# A nanobody against the toxin RelE

The target is the bacterial addiction module toxin RelE: MTLWVVNITKTAAKELEKLPKEIREISAQLRIDLKSEGPIPKGWIVKMLKGEQNMYSVRLKREYRLIYQVQQPNIIIIRIAHRKDVYRNVY

The starting binder is a nanobody (VHH) of 114 residues: QVQLVETGGGLVQPGGSLRLSCTASGFTFSLAFMTWYRQAPGKQRELVAVIANNGDRTNYTDSVRGRFTISRDNTKNMVYLQMNSLKPEDTAVYYCNVIGSNSWGQGTQVTVSS

Co-folded model of the target and the binder:
């Protein structure tokens, strides 16, 4: 059995603290599912981002996104923000 | 030591099909999420598809969704990419890998041209 190791950057942790409670709770569930199921968890809308960095974006309700980078077995959450802001400096 | 051997590339006309194969060794294949990447001349390598270790989940970059299918056979330590409705912009060297790994095989050339 392989478990994924899910970590969050300081930047993303600070972003998380500023989000609405509902979004923080949804992101907590996503982190649980990433740990047990890996980077393409069932029931989540996952988009593979362009480029070489192995980055993925998950839709958190209509207006928020969570971005993580993957190098098995590690998943590193690097951004969690409103979709208008979240792709800044990712590409 | 991770070793990856990609095969199945070739020259094909637009609208045609190819099936790529990848033989993998040097790691526990049945625990690995496997990927296909491609690299066109003068461009960065880009992720094309990913498949979960047991094959039950897949995802694709938008430009290939509906045309490419990733699959795997854990009894043979192989991953595949079925490419249908090929377009000139699919021309690239294709690589398989363990998700996030920097250990690359030689890749296999796919050329789509009339």
């Amino acid at each position: 059995m392989t478990l994924w190791v899910v970590n969050i950057t300081k930047t993303a942790a600070k972003e998380l603290e500023k989000l609405p409670k509902e979004i923080r709770e949804i992101s907590a569930q996503l982190r649980i599912d990433l740990k047990s199921e890996g980077p393409i968890p069932k029931g989540w809308i996952v988009k593979m981002l362009k480029g070489e960095q192995n980055m993925y974006s998950v839709r958190l309700k209509r207006e928020y996104r969570l971005i993580y980078q993957v190098q098995q077995p590690n998943i590193i959450i690097i951004r969690i923000a409103h979709r208008k802001d979240v792709y800044r400096n990712v590409y | 030591q991770v070793q990856l051997v990609e095969t199945g590339g070739g020259l094909v006309q637009p609208g045609g099909s190819l099936r790529l194969s990848c033989t993998a060794s040097g790691f526990t294949f049945s625990l690995a999420f496997m990927t296909w990447y491609r690299q066109a001349p003068g461009k960065q390598r880009e992720l094309v598809a990913v498949i979960a270790n047991n094959g039950d989940r897949t995802n694709y970059t938008d430009s290939v969704r509906g045309r490419f299918t990733i699959s795997r056979d854990n009894t043979k330590n192989m991953v595949y990419l079925q490419m249908n409705s090929l377009k000139p912009e699919d021309t690239a060297v294709y690589y398989c890998n363990v998700i996030g790994s920097n250990s690359w095989g030689q890749g296999t050339q796919v050329t789509v041209s009339s």

Residues are numbered sequentially along each chain, not by an antibody convention. All structures and effects on binding described here come from computation, not experiment.

The site on the target combines strand residues (V46, M48, Y56, V70), the helical E37, and loop residues (W4, P39, I40, K42, E52, N54, Q72). It offers nonpolar surface, charged groups and exposed backbone, and the nanobody meets it with its three CDR loops and part of its framework. Each design is made from, and compared with, the best so far, called the incumbent.

## 1. D56→S/I99→G/G100→R

Binder D56 forms a salt bridge with target K42. In CDR3, I99 rests against target Y56, V70 and Q72, pairing backbones with Q72, while G100 grazes target N54, V70 and Q71.

These replacements are expected to weaken the complex greatly. No reliable pose emerges. Losing the isoleucine's nonpolar bulk or crowding the glycine's position could be responsible, but the effects cannot be separated.

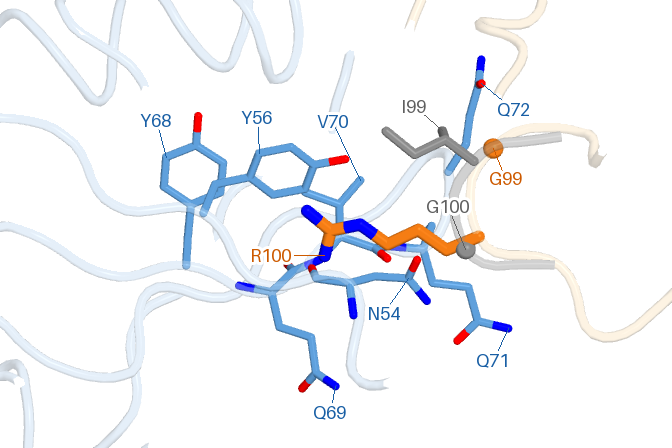
I99→G/G100→R laid onto the earlier pose near target N54, Y56, V70 and Q72, with old side chains gray, new ones orange and target residues blue. Here and below, any dashes link polar atoms that lie close in one sampled model; the text counts only contacts that most of the models share.

## 2. A32→Q/F33→L/I99→Y

In CDR1, F33 lies against target W4, P39 and I40 and hydrogen-bonds through its backbone to target Q72, which binder A32 only brushes. Binder I99 covers target Y56, V70 and Q72.

For this combination, the model expects binding to fall steeply, and it cannot place the binder with confidence. Two nonpolar contacts are reshaped at once, one side chain shrinking and the other growing, and either may spoil the fit.

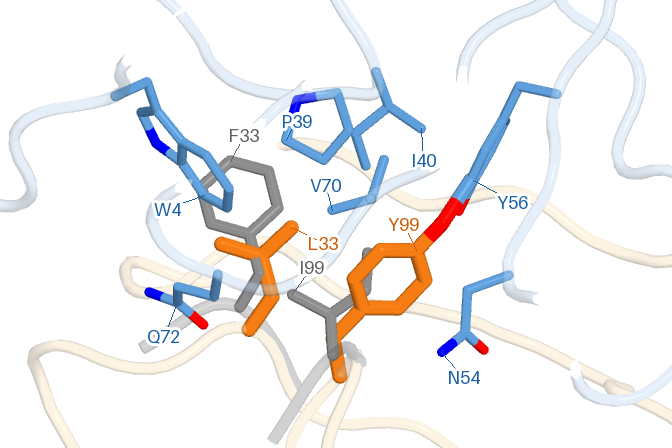
I99→Y/F33→L with target W4, P39, I40, Y56, V70 and Q72.

## 3. L31→T/F33→M/A52→W

Binder L31 makes a backbone hydrogen bond to target Q72, F33 occupies the target's W4/P39/I40 patch, and A52 lightly meets target I40.

With these replacements, the binder is predicted to underperform the incumbent by far. Its position is uncertain. Methionine lacks a flat ring to lay against tryptophan and proline, and the added tryptophan may be too large for an alanine's place.

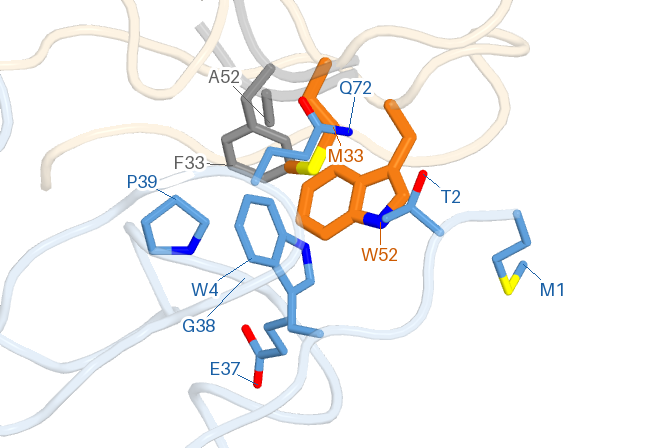
F33→M/A52→W with target T2, W4, P39 and Q72.

## 4. F33→L/V50→L/N59→K

Binder F33 and V50 both touch target I40, with F33 also reaching W4 and P39. Binder N59 hydrogen-bonds to the backbone of target V46.

Consider this trio, which in the model worsens binding severely and yields no dependable pose. Loss of the ring is again a suspect, as is a charge introduced beside nonpolar target residues.

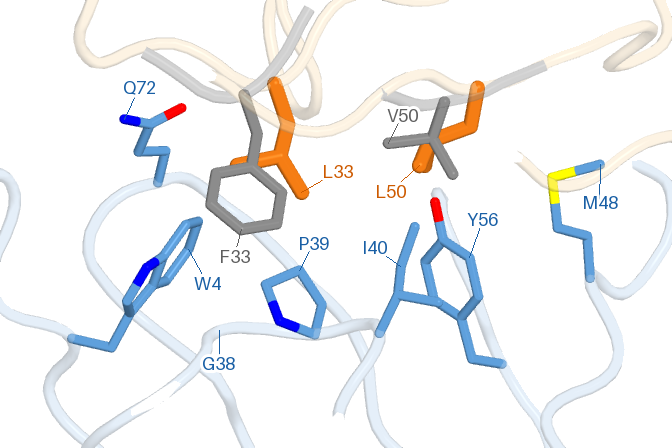
F33→L/V50→L with target W4, P39, I40, M48 and Y56.

## 5. I51→V

Binder I51, in CDR2, makes only glancing contact with target I40.

Trimming it to valine is expected to leave the complex essentially unchanged, and the incumbent stays. V51 has no persistent target contact. Elsewhere, binder N59 settles against target I40, and the salt bridge from binder D56 to target K42 disappears, which suggests that this bridge is not critical.

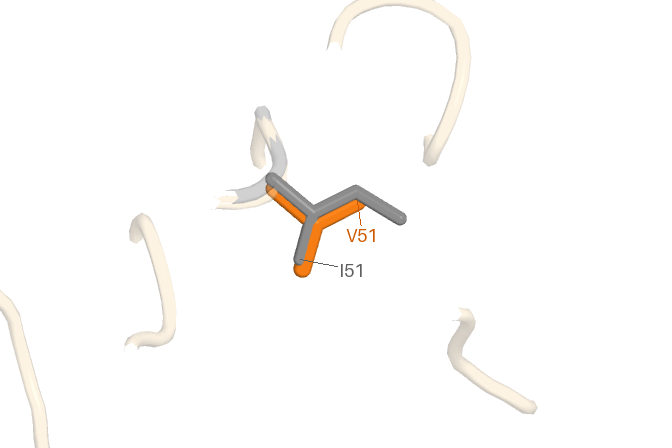
I51→V, with no target residue close enough to be drawn.

## 6. F33→V/I51→N/R57→S

Binder R57 forms a salt bridge and a hydrogen bond with target E37, the latter to its backbone, and lies along E37, I40 and K42. Binder F33 covers the target's W4 patch, and I51 is peripheral.

For these replacements, the model expects binding to drop sharply. No trustworthy pose remains. Valine and serine probably fall short of the surfaces their predecessors cover, and asparagine at 51 may unsettle the nanobody's own packing.

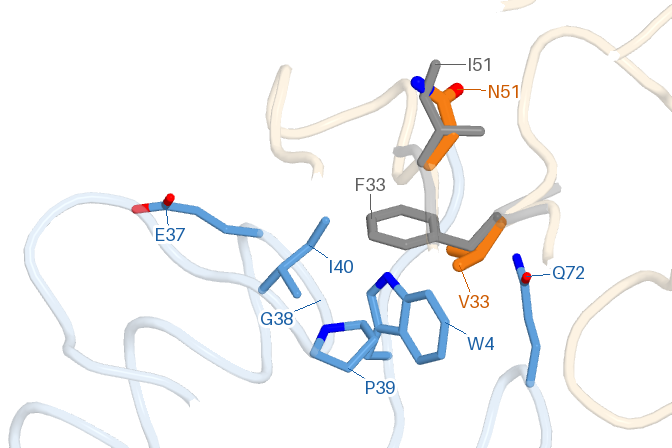
F33→V/I51→N laid onto the earlier pose near target W4, P39, I40 and Q72.

## 7. F33→R/R57→F/N59→Y

Here the binder's ring against target W4 and P39, its arginine beside target E37, and its asparagine bonded to target V46 all change.

With this set in place, the binder is predicted to trail the incumbent badly, and its placement is unresolved. A charge now faces a nonpolar patch while a nonpolar ring faces an acid, so either mismatch could contribute.

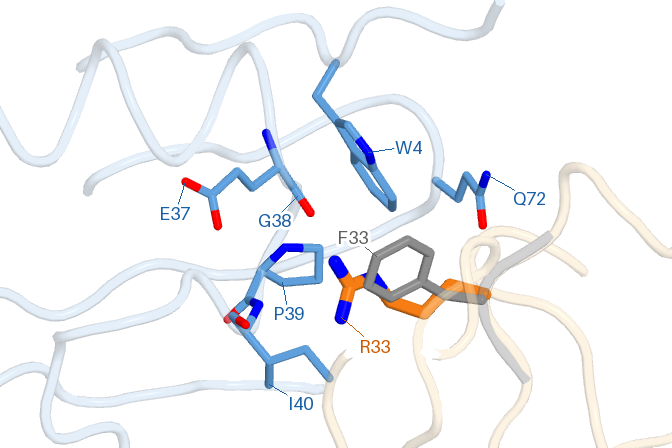
F33→R laid onto the earlier pose near target W4, E37, P39 and I40.

## 8. N59→V

Binder N59 offers a polar amide to the backbone of target V46.

Consider valine here, which improves predicted binding. This design becomes the incumbent. V59 gives up the hydrogen bond and nestles against target I40, V46 and M48. Binder Y37 also gains contact with target E52, and binder V50 with target Y56. Covering this nonpolar cluster is apparently worth more than the lost bond.

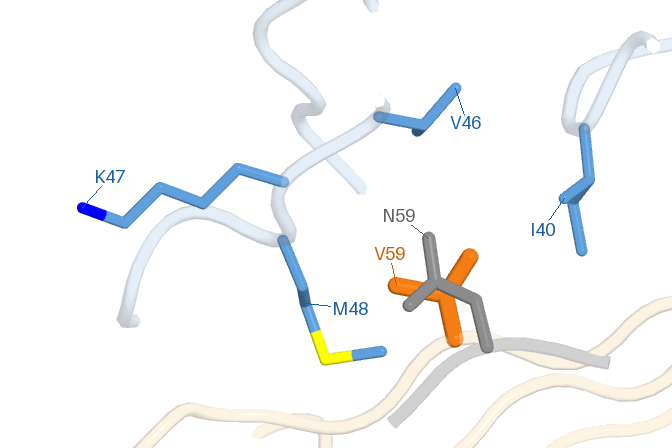
N59→V with target I40, V46, K47 and M48.

## 9. L31→N/N54→S/V59→L

Binder L31 bonds to target Q72 through its backbone, the binder's own N54 has no lasting target contact, and V59 touches target I40, V46 and M48.

Together these replacements are expected to strengthen the complex, and all three are carried forward. N31 retains the backbone bond and now touches and hydrogen-bonds to target T2. S54 stays clear of the target. L59 meets target I40, V46 and Y56, while binder V50 loses target M48. The new polar contact and leucine's longer reach are both plausible contributors, though neither is isolated.

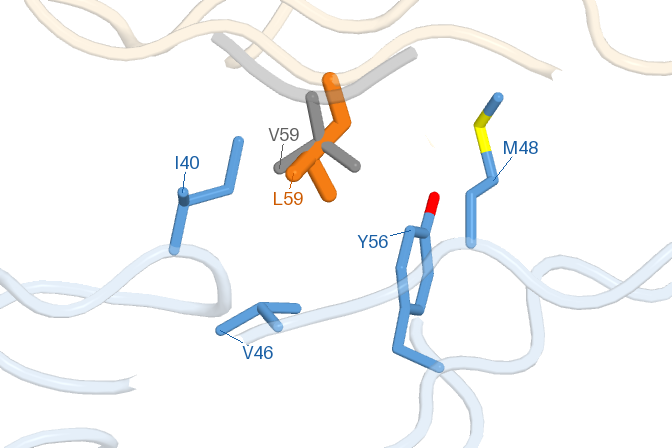
V59→L with target I40, V46, M48 and Y56.

## 10. R57→H

In the incumbent, binder R57 forms a salt bridge with target E37, hydrogen-bonds to the backbone of target I40, and lies against I40 and K42.

For histidine, the model expects binding to fall, so arginine stays. H57 preserves the I40 and K42 contacts but not the salt bridge, and binder I99 gains contact with target P39. A shorter, mostly neutral side chain probably complements the acidic neighbor less well.

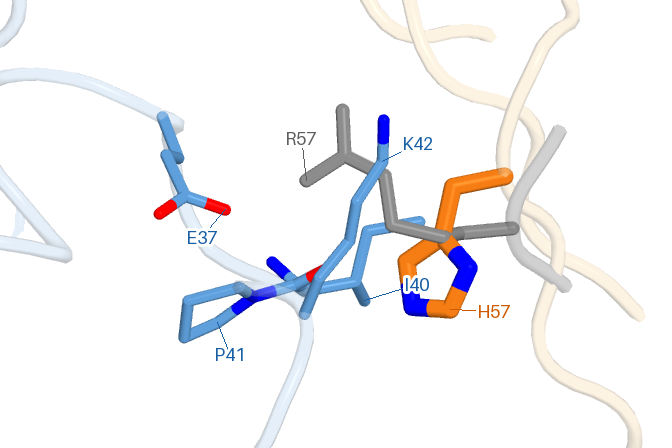
R57→H with target E37, I40, P41 and K42.

## 11. N31→D/L59→Y/G100→M

Binder N31 engages target T2 and Q72, L59 sits against target I40, V46 and Y56, and G100 skims target N54, V70 and Q71.

With these replacements, the binder is predicted to fall far behind the incumbent, and no credible pose is found. Tyrosine or methionine may overfill its space, and aspartate lacks asparagine's side-chain hydrogen-bond donor. The cause remains open.

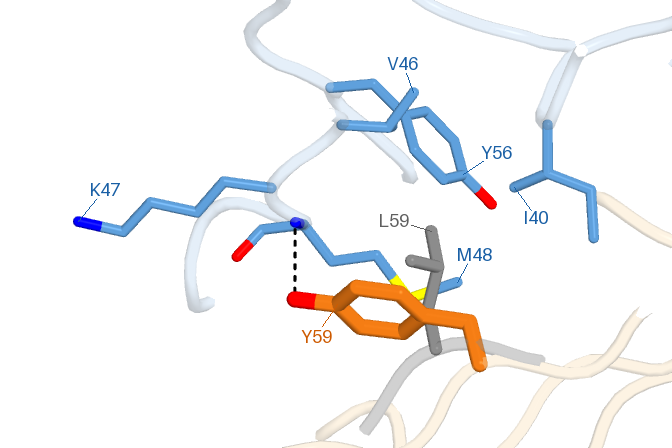
L59→Y with target I40, V46, M48 and Y56.

## 12. F33→W/R57→Y/L59→I

Binder F33 now spans target W4, G38, P39 and I40. Binder R57 engages target E37, I40 and K42, and L59 touches target I40, V46 and Y56.

Consider this combination, which greatly worsens modelled binding. The binder has no well-defined placement. All three positions border target I40, so their new shapes may conflict, but no individual replacement can be blamed.

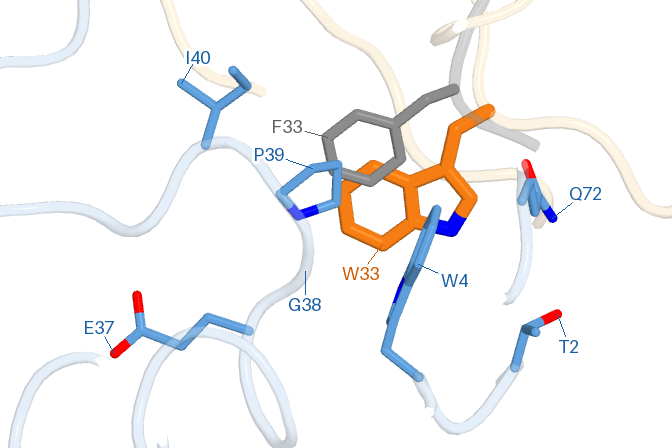
F33→W with target W4, G38, P39, I40 and Q72.

## 13. F33→Y/D56→L/R57→L

Binder D56 and R57 form salt bridges with target K42 and E37, respectively, and F33 covers the target's W4 patch.

These replacements are expected to weaken the complex substantially. Y33 keeps contact with target W4, P39, I40 and Q72 and adds a hydrogen bond to the E37 backbone. Binder L47 gains a backbone bond to target G51, and binder V50 regains target M48. However, L56 makes no stable contact, and L57 merely rests against target I40 and K42. Losing both salt bridges and the bond to the I40 backbone probably outweighs the gains.

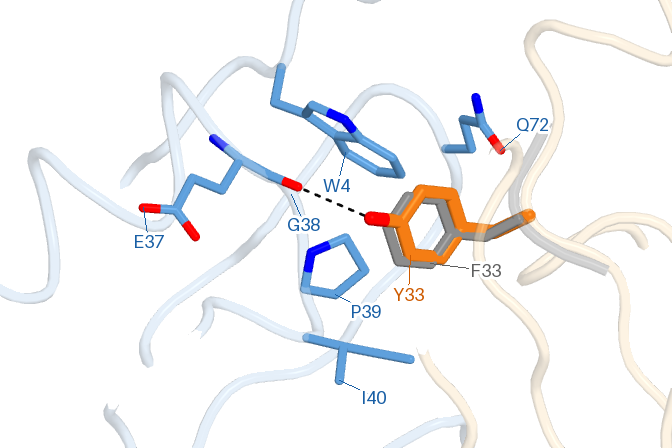
F33→Y with target W4, E37, P39, I40 and Q72.

## 14. L59→G

Binder L59 fills the space beside target I40, V46 and Y56.

For glycine, the model expects binding to fall heavily. G59 scarcely reaches target M48. Binder V50 and T61 pick up contact with M48, but V50 loses target Y56. This single replacement suggests that nonpolar bulk at 59 is a major support of the interface, though glycine's flexibility may add to the cost.

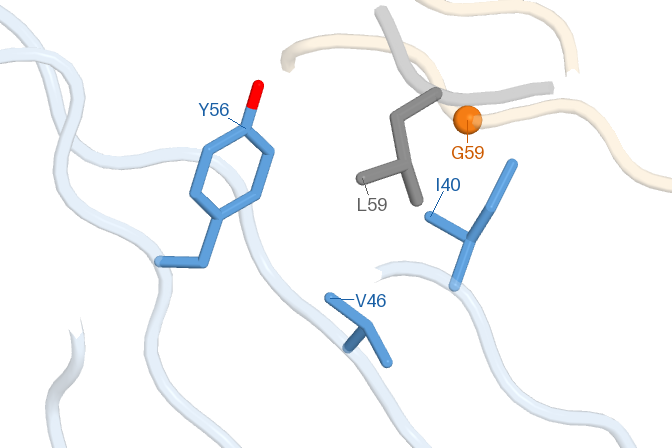
L59→G with target I40, V46 and Y56.

## 15. F33→W/V98→H

Binder F33 lies across target W4, G38, P39 and I40, while V98 in CDR3 only just reaches target Q72.

With this pair in place, the binder is predicted to outperform the incumbent, and it takes over. W33 keeps the same partners with a larger ring, and H98 both leans against and hydrogen-bonds to Q72. Binder L47 gains a backbone bond to target G51, and binder V50 touches target M48. Binder I99 loses target Y56, and R57 loses its salt bridge, so that bridge is evidently not indispensable.

Either replacement could drive the gain. Since W33 is tolerated here, the result of design 12 more likely involves its companions.

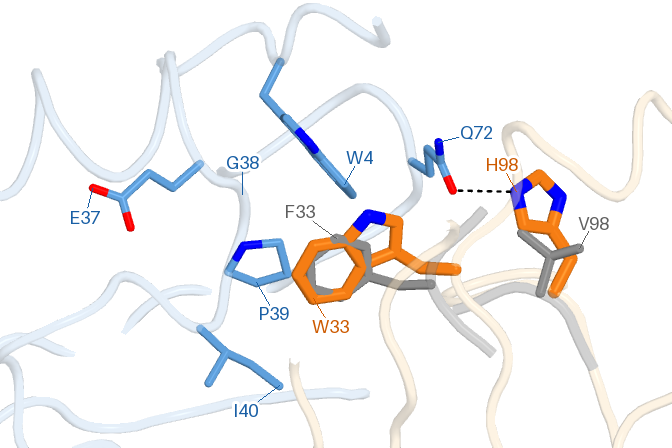
F33→W/V98→H with target W4, G38, P39, I40 and Q72.

## 16. T35→N/R57→Y

Binder T35 is in marginal contact with target N54. Binder R57 lies along target I40 and K42 and bonds to the I40 backbone.

Consider these replacements, which markedly worsen predicted binding. N35 hydrogen-bonds to target N54, and Y57 bonds to target E37 while still touching I40. Yet the K42 contact and the I40 backbone bond vanish, and binder H98 loses its hold on target Q72. The new hydrogen bonds seem not to repay those they displace.

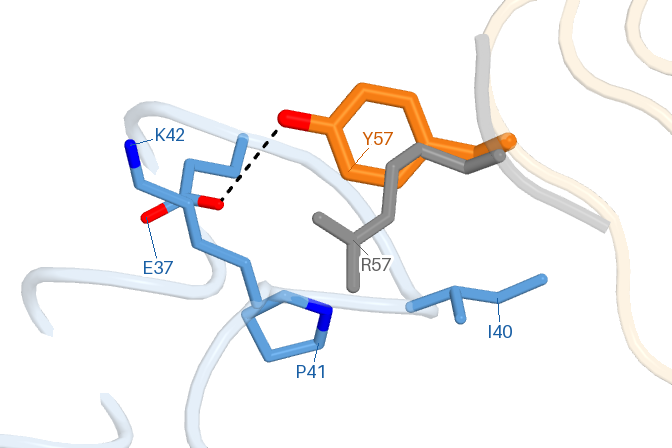
R57→Y with target E37, I40, P41 and K42.

## 17. N53→Q

Binder N53, in CDR2, has only a faint contact with target T2.

Glutamine is expected to leave the complex about as strong as before, and it is not adopted. Q53 finds no steady partner, consistent with a peripheral position. A salt bridge appears between binder R45 and target E52 without evident benefit.

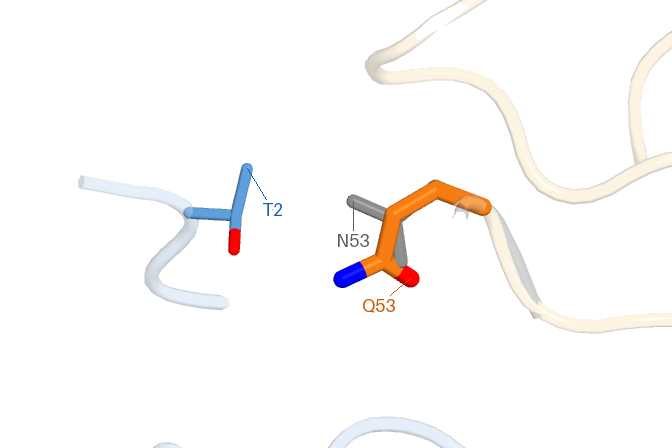
N53→Q with target T2.

## The resulting binder

The best overall is design 15: QVQLVETGGGLVQPGGSLRLSCTASGFTFSNAWMTWYRQAPGKQRELVAVIANSGDRTLYTDSVRGRFTISRDNTKNMVYLQMNSLKPEDTAVYYCNHIGSNSWGQGTQVTVSS

It differs from the start by L31→N/F33→W/N54→S/N59→L/V98→H. Its interface is modelled with confidence, and its predicted binding is far better than the starting nanobody's.

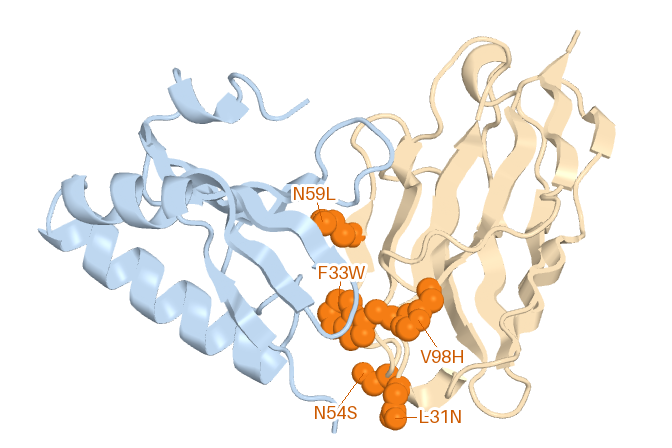
The whole final complex, with the target pale blue, the binder pale orange and side chains that differ from the start as orange spheres.

## What the target asks of a binder

The predictions favor nonpolar coverage around target I40. Binder position 59 suits valine or leucine, which joins L47 and V50 over the target's I40/V46/M48/Y56 surface. Position 33 suits phenylalanine or tryptophan against target W4, G38 and P39. Position 57 does best as arginine, lying along target I40 and K42 and bonding to the I40 backbone, even without a persistent salt bridge.

Target Q72 is the polar anchor. The favored binder holds it through the backbones of 31, 33 and 99 and through histidine at 98, with I99 also covering target V70. Framework Y37, R45 and L47 extend the interface to the target's G51–N54 loop. The conservative replacements at binder 51 and 53 make little predicted difference.

The clearest things to avoid are emptying position 59 and giving up arginine at 57. Non-aromatic residues at 33, lysine, tyrosine or isoleucine at 59, and replacements at 99 or 100 also accompany poor predictions, though only in combinations that leave the blame uncertain.